Target, ribonuclease VapC: MIVLDAGVLIAHLAVEDVHRDAAFEILDTEDDLLIHPLTLAEALVHPARVGTEREDLARIDSLGLLRREESVDEPVRIARLRAASSMKLPDCAVLATAESFGATLATFDRRLADVARSRGVEVVGV

Starting antibody Fv: VH: QVQLVQSGAEVKKPGASVKVSCKASGYILIPGIRSWVRQAPGQGIEWMGWINLNNGETNYAQKVQGRVTMTTDRSTSTAYMDLRSLRSDDTAVYYCARLRRLDLDDPPYFTNMGVWGQGTTVTVSS VL: DVVMTQSPLSLPVTLGQPASISCRSSQSLVRSKGKRYLNWFQQRPGQSPRRLIYKVSKRYSGVPDRFSGSGSGTDFTLKISRVEAEDVGFYYCMQLLQAPFTFGGGTKVEIK

Modelled complex:
């Protein structure tokens, strides 16, 4: 199982992105791809600014990425990560999700990768 | 662990209908496309069709066209398969599976059916 | 429709020995840009189908490395390098190139 950050998803959907081929290989490497709702929201911010967010959500949904349902302990786990680091809440949600499922984290962000590895989470992408 | 959970076994008479449900377990929603297949006792596997859970779009196998209706509950990511005018040769185990799409091109690149339900035994006997 | 033909239909094997299953399609399942449309499944006795291989040669997470897939065009092979007792059951290939999606007739692997 691989948890995606927004950067990986955005790179896969882009026409031109330096990470496009690497994102494709990540999405092609493992069939159990998981995305947090906050990560999905982060990936839709630019579409929302240009008015394509509904179309882009439908395209993303056609990929069949697994979605996390809320759990009772998730807000506390996210809050602890945010309090102990300089990471923004979407990155905290991604890392908390990877820990909860024992999943590999996919990111092109060196800082997120370093924090994840220091906590025993396997990382792909950097 | 990601799994699809199907409704229980059913015994039907010829001419009746059956409706099988298919939903993700483990605090995970599985959006995208659900495929339905069946396996008659001692036989191979036959594809019945798919439904896109996001937009309700369907594609039915010609053999069951006119007797099958696939529907969705988007709020729960639940797929349903309704097979009408049952015959004795409809006796089978019915499976749902996630049909994974990798890219957003046309035609779609479907790469695998990797997440399967436990199966629903439907027995049609007079 | 894309016709899928498996051989052999029955494959008795000795424990620890290799096994090889052939799948042939009526159309090429390999397209430009590396698109590949062949999948393999295992079905143990009394169980639902279990994922093994997608895109001809890619193993799913948790599938032992003694399973390997190969082939191109219309000819594909599933190999088990050393058969274990838990490998008994049916094996199916499947194409996702076009609807209706079709399966091979299956190969029964059994210990002799």
């Amino acid at each position: 199982m691989i948890v995606l950050d927004a950067g990986v998803l955005i790179a896969h959907l882009a026409v031109e992105d330096v990470h496009r081929d690497a994102a494709f290989e990540i999405l092609d490497t493992e069939d159990d791809l998981l995305i947090h709702p906050l990560t999905l929201a982060e990936a839709l911010v630019h579409p929302a600014r240009v008015g394509t967010e509904r179309e882009d959500l439908a395209r993303i949904d056609s990929l069949g990425l697994l979605r996390r349902e809320e759990s009772v302990d998730e807000p506390v786990r996210i809050a602890r990560l945010r309090a102990a680091s300089s990471m923004k809440l979407p990155d905290c949600a991604v890392l908390a999700t990877a820990e909860s499922f024992g999943a590999t984290l996919a990111t092109f962000d060196r800082r997120l990768a370093d924090v994840a590895r220091s906590r025993g989470v396997e990382v792909v992408g950097v | 662990q990601v799994q699809l959970v199907q409704s229980g076994a059913e015994v039907k008479k010829p001419g009746a209908s059956v409706k099988v449900s298919c939903k993700a377990s483990g605090y995970i929603l599985i959006p995208g496309i659900r495929s339905w297949v069946r396996q008659a006792p001692g036989q191979g596997i036959e594809w019945m069709g798919w439904i896109n859970l996001n937009n309700g779009e369907t594609n039915y196998a010609q053999k069951v066209q006119g007797r099958v209706t696939m529907t969705t509950d988007r709020s729960t990511s639940t797929a349903y398969m309704d097979l009408r005018s049952l015959r004795s040769d409809d006796t089978a185990v019915y499976y749902c599976a996630r049909l994974r799409r990798l890219d957003l091109d046309d035609p779609p690149y479907f790469t695998n059916m990797g997440v399967w339900g436990q199966g629903t035994t439907v027995t049609v006997s007079s | 429709d894309v016709v899928m033909t498996q051989s052999p239909l029955s494959l008795p094997v000795t424990l620890g020995q290799p096994a090889s299953i052939s799948c042939r399609s009526s159309q090429s399942l390999v397209r430009s840009k590396g698109k590949r449309y062949l999948n393999w499944f295992q079905q143990r006795p009394g169980q639902s189908p279990r994922r093994l291989i997608y895109k001809v040669s890619k193993r799913y997470s948790g599938v032992p490395d003694r399973f390997s897939g190969s082939g191109s065009g219309t000819d594909f092979t599933l190999k088990i390098s050393r058969v274990e007792a838990e490998d008994v059951g049916f094996y199916y290939c499947m194409q996702l190139l076009q609807a209706p999606f079709t399966f091979g007739g299956g190969t029964k692997v059994e210990i002799k």

The site is a mostly helical face of VapC, with hydrophobic F24, L27, L63 and L66 beside an acidic stretch from D28 to D32. CDR-H3 sits against the helices, CDR-H1 follows the loop from G64 to E69, and basic VL residues meet the acids.

Numbering is sequential along each chain. Antibody residues carry VH or VL, and unmarked residues belong to the target. All structures and binding changes here are computed predictions, not experimental observations.

## Variant 1

VH R98E + VH L102T + VL Y54D + VL Y60E is predicted to destabilize the complex severely. In the incumbent (the best design so far), VH R98 and VL Y54 hydrogen-bond to the backbones of G64 and T29, while VH L102 rests on F24, L27 and D28. The variant has no reliable placement to compare, but adding three acids near an acidic surface is a plausible cause.

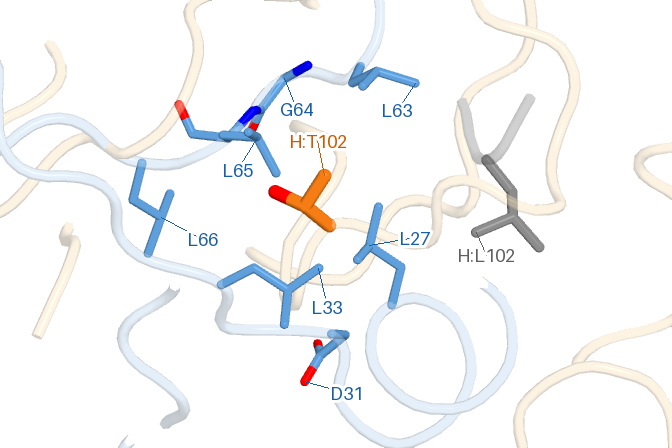
VH L102T laid onto the earlier pose near L27, L63 and L66, with the old side chain gray, the new one orange and target residues blue. Here and below, any dashes link polar atoms that lie close in one sampled model; the text counts only contacts that most of the models share.

## Variant 2

With VH L104Y + VL S61E, predicted binding is essentially unchanged. The tyrosine keeps the leucine's contacts with R59 and L63 and also reaches H12 and L13. VL E61 bonds to the M1 backbone but sits near the like-charged E30, so gains and costs may cancel. Neither mutation is kept.

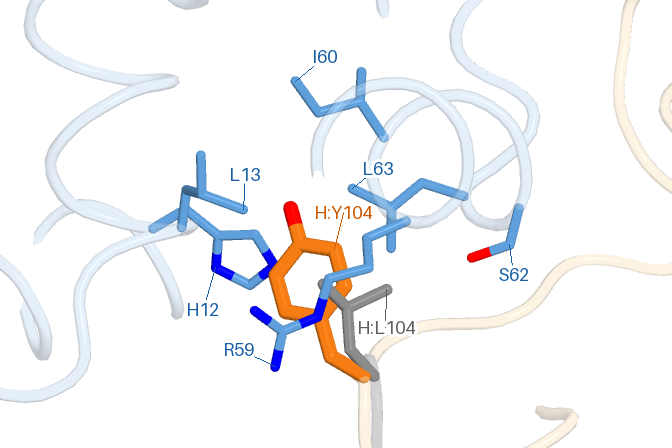
VH L104Y near H12, L13, R59 and L63.

## Variant 3

VH R101H + VL Y54E is expected to bind about as well as the incumbent, which stays. The histidine touches S62 just as the arginine does. VL E54 loses the tyrosine's bond to the T29 backbone, while VH R100 picks up one to the E30 backbone, perhaps compensating.

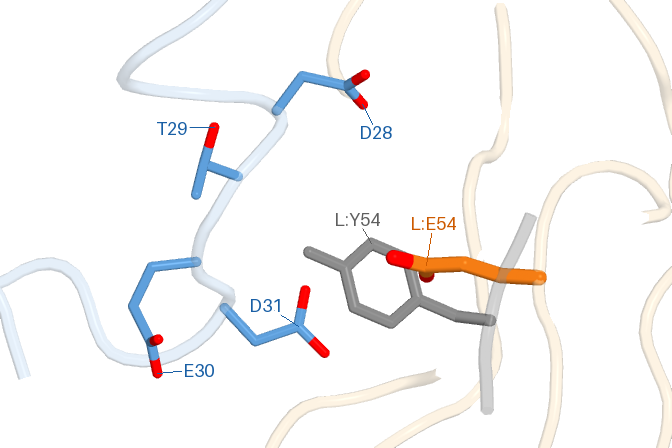
VL Y54E near D28, T29, E30 and D31.

## Variant 4

VH Y27T + VH D103E leaves the predicted stability where it is, and neither is adopted. VH 27 bonds to E69 backbone to backbone, which threonine does as readily as tyrosine. Either acid at VH 103 only grazes the target.

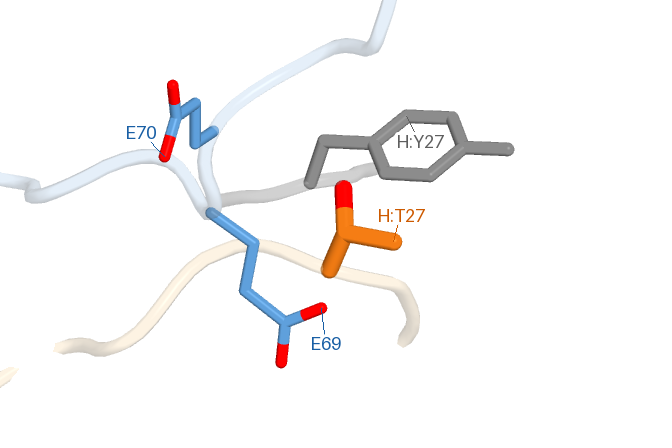
VH Y27T beside E69 and E70.

## Variant 5

VH L104Y + VH D105G is expected to be a stronger binder and becomes the incumbent. The tyrosine lies against R59 and S62, hydrogen-bonding to S62 as leucine cannot. VH 105 makes no lasting contact before or after. Since VH L104Y brings no net gain in variant 2, losing the acid or loosening CDR-H3 may matter, though neither mutation is tested alone.

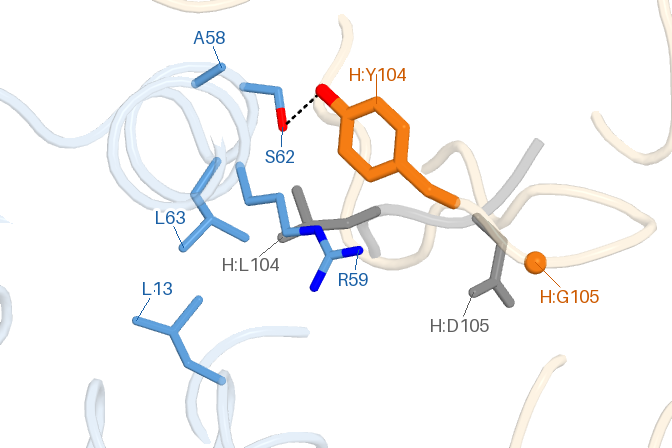
VH L104Y + VH D105G near R59, S62 and L63.

## Variant 6

VH R100M + VH Y109N is expected to be a far weaker binder. In the incumbent, VH R100 bonds to the T29 and L63 backbones, and VH Y109 covers F24 and bonds to D28. The variant has no dependable pose, but methionine lacks arginine's hydrogen-bond donors and asparagine has no ring to cover F24.

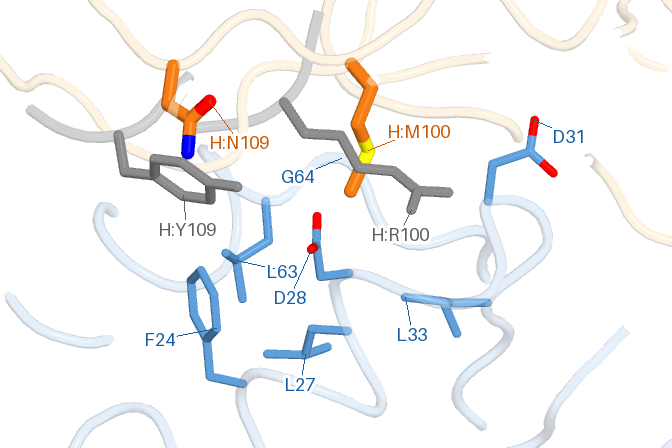
VH R100M + VH Y109N near F24, L27, D28 and L63.

## Variant 7

VH Y109F + VL K35I is predicted to stabilize the complex, and both carry forward. The contacts do not readily explain this: VH F109 gives up the tyrosine's contacts with F24 and D28, and VL 35 touches F24 either way. Isoleucine may be a better neighbor for that ring than lysine. Elsewhere, VH R100 gains a bond to the G64 backbone.

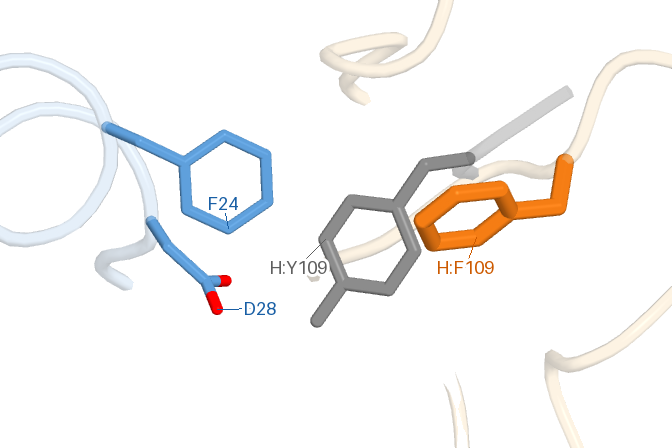
VH Y109F near F24 and D28.

## Variant 8

For VH I28W + VH L102K, the prediction is a much weaker binder. The tryptophan reaches L34, L66 and F101 but loses the isoleucine's backbone pairing with R67. The lysine forms a salt bridge with E30 in place of the leucine's packing on F24, L27 and D28. The whole pose shifts, suggesting that the new contacts come at the expense of the fit.

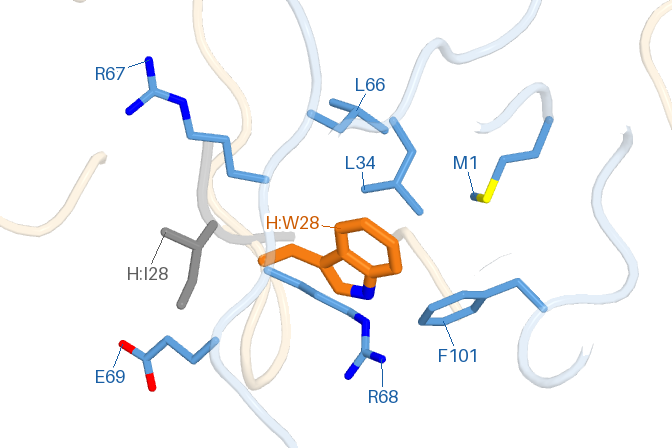
VH I28W near L34, L66, R67 and F101.

## Variant 9

VH I28V + VL I35L is predicted to destabilize the complex. The smaller valine still touches E69 but no longer packs or pairs with R67, and VL L35 falls away from F24. Both swaps are conservative, so exact shape seems to matter in at least one of these spots.

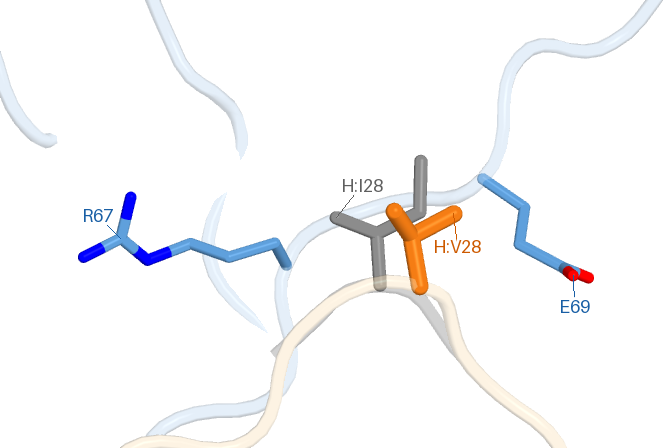
VH I28V beside R67 and E69.

## Variant 10

A large predicted destabilization follows VH R100H + VL Y54F. The arginine bonds to the backbones of T29, D31, L63 and G64, tying together both sides of the site. The shorter histidine only brushes that area, VL 54 moves from E30 to D28, and the pose shifts. With variant 6, this points to VH R100 as an anchor, although each replacement has a companion mutation.

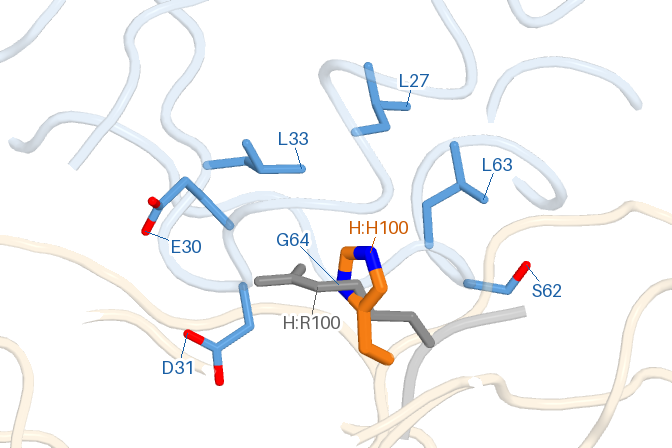
VH R100H near L27, D31, L63 and G64.

## Variant 11

VL K33P + VL Y60H is expected to be a weaker binder. Proline removes the lysine's salt bridge with D21, and histidine stays against E30 without the tyrosine's hydrogen bond. A new salt bridge from VL R51 to E30 apparently does not make up for these losses.

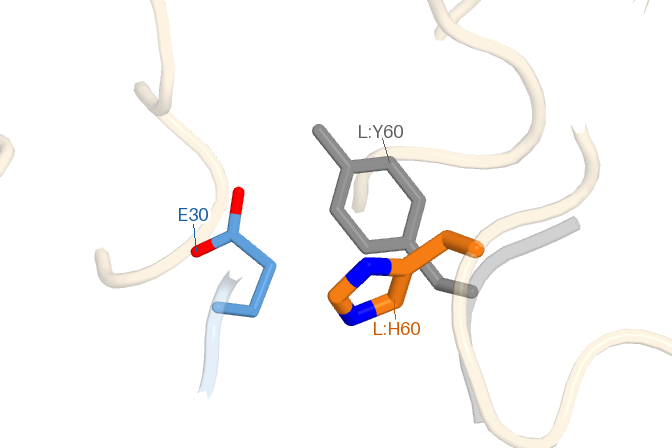
VL Y60H beside E30, with the old binder laid onto the new pose.

## Variant 12

VH I30M + VH G114K is predicted to destabilize the complex sharply. The local contacts do not account for it. Methionine packs on L40, D61, L65 and R67 where isoleucine has no stable contact, and the lysine bridges to D32. However, VH V2 loses D32 and VH R98 loses the E30 backbone, so a side chain at VH 114 may crowd the base of CDR-H3.

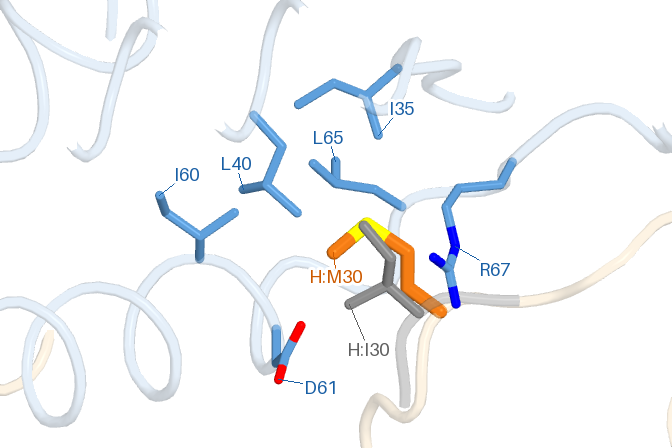
VH I30M near L40, D61, L65 and R67.

## Variant 13

VH L29R + VH L102I + VH T111I + VH G114T is expected to be a much weaker binder. VH R29 gains a salt bridge with E69, but VH I102 trades F24 for L63, and VH T114 loses the glycine's backbone bond to E30. VH 111 remains peripheral. VH V2 and VH R98 lose the same contacts as in variant 12, again casting suspicion on replacing the glycine.

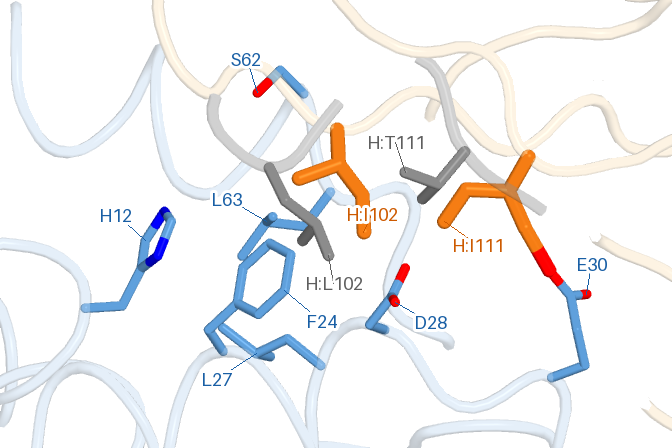
VH L102I + VH T111I near F24, L27, D28 and E30.

## Variant 14

VH N54S + VH D103Y is predicted to stabilize the complex and takes over as incumbent. Serine preserves the asparagine's hydrogen bond to D61. Where the aspartate has no consistent partner, VH Y103 packs on R59 and bonds to H12 through its backbone, while VH Y104 moves from R59 to R20. The tyrosine is the likelier contributor, though it is not isolated.

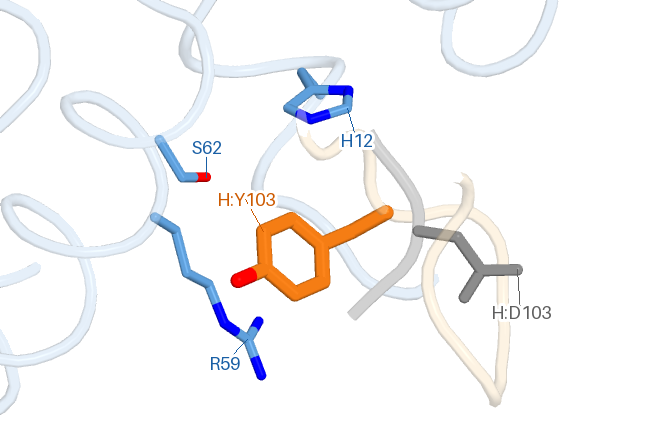
VH D103Y near H12, R59 and S62.

## Variant 15

VH Y27I + VH P31G + VH I33F + VH D106G is expected to be a stronger binder, and all four are kept. VH I27 exchanges the tyrosine's contact with M1 for hydrophobic L34 and L66, while retaining F101. VH 33 stays on S62, VH 31 remains marginal, and VH 106 still has no regular partner. The glycines may help the loops settle, and another acid is gone, but the credit cannot be divided.

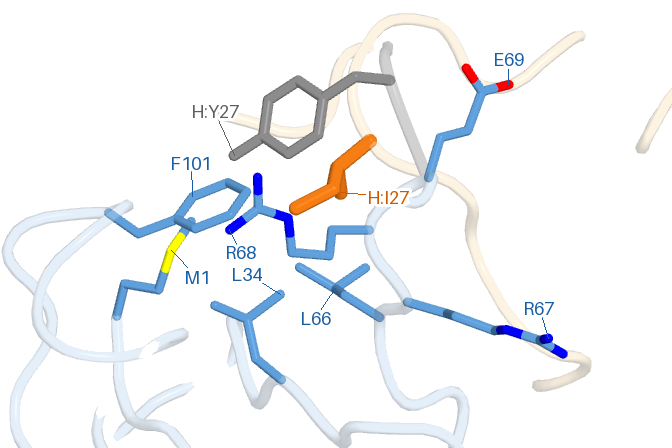
VH Y27I near M1, L34, L66 and F101.

## The resulting design

Variant 15 is the best overall, predicted to be a far stronger binder than the starting Fv, with a confidently modelled interface.

Final sequence: VH: QVQLVQSGAEVKKPGASVKVSCKASGIILIGGFRSWVRQAPGQGIEWMGWINLSNGETNYAQKVQGRVTMTTDRSTSTAYMDLRSLRSDDTAVYYCARLRRLYYGGPPFFTNMGVWGQGTTVTVSS VL: DVVMTQSPLSLPVTLGQPASISCRSSQSLVRSKGIRYLNWFQQRPGQSPRRLIYKVSKRYSGVPDRFSGSGSGTDFTLKISRVEAEDVGFYYCMQLLQAPFTFGGGTKVEIK

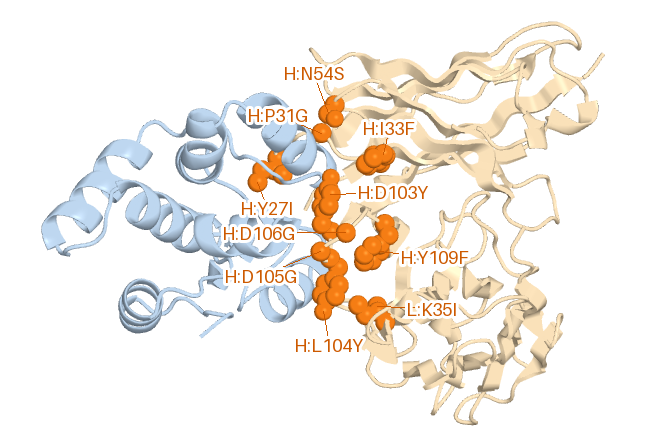
The final complex, with the target pale blue, the binder pale orange and side chains that differ from the start as orange spheres.

The predictions favor hydrogen-bond donors and positive charge along the acidic stretch. VH R98 and VH R100 bind target backbone there and form salt bridges with D32 and D31, supported by VL R51, VL K55 and VL K58 at D31, D28 and E25.

Around F24 they favor well-fitted hydrophobic residues: VH L102, VH F109 and VL I35. Tyrosines at VH 103 and VH 104 combine packing with hydrogen bonds to S62 and D21. In CDR-H1, isoleucine at VH 27 fits against L34, L66 and F101, while VH I28, VH I30 and VH G32 pair with the backbones of R67, L65 and D61.

Avoid extra acids facing the acidic stretch, and note that three of the four improving variants remove an idle aspartate from CDR-H3. Be wary of replacing VH I28, VH R100, VH L102 or VH G114. Every variant that does so is predicted to bind more weakly, even when it gains a salt bridge, although those mutations always come in combinations.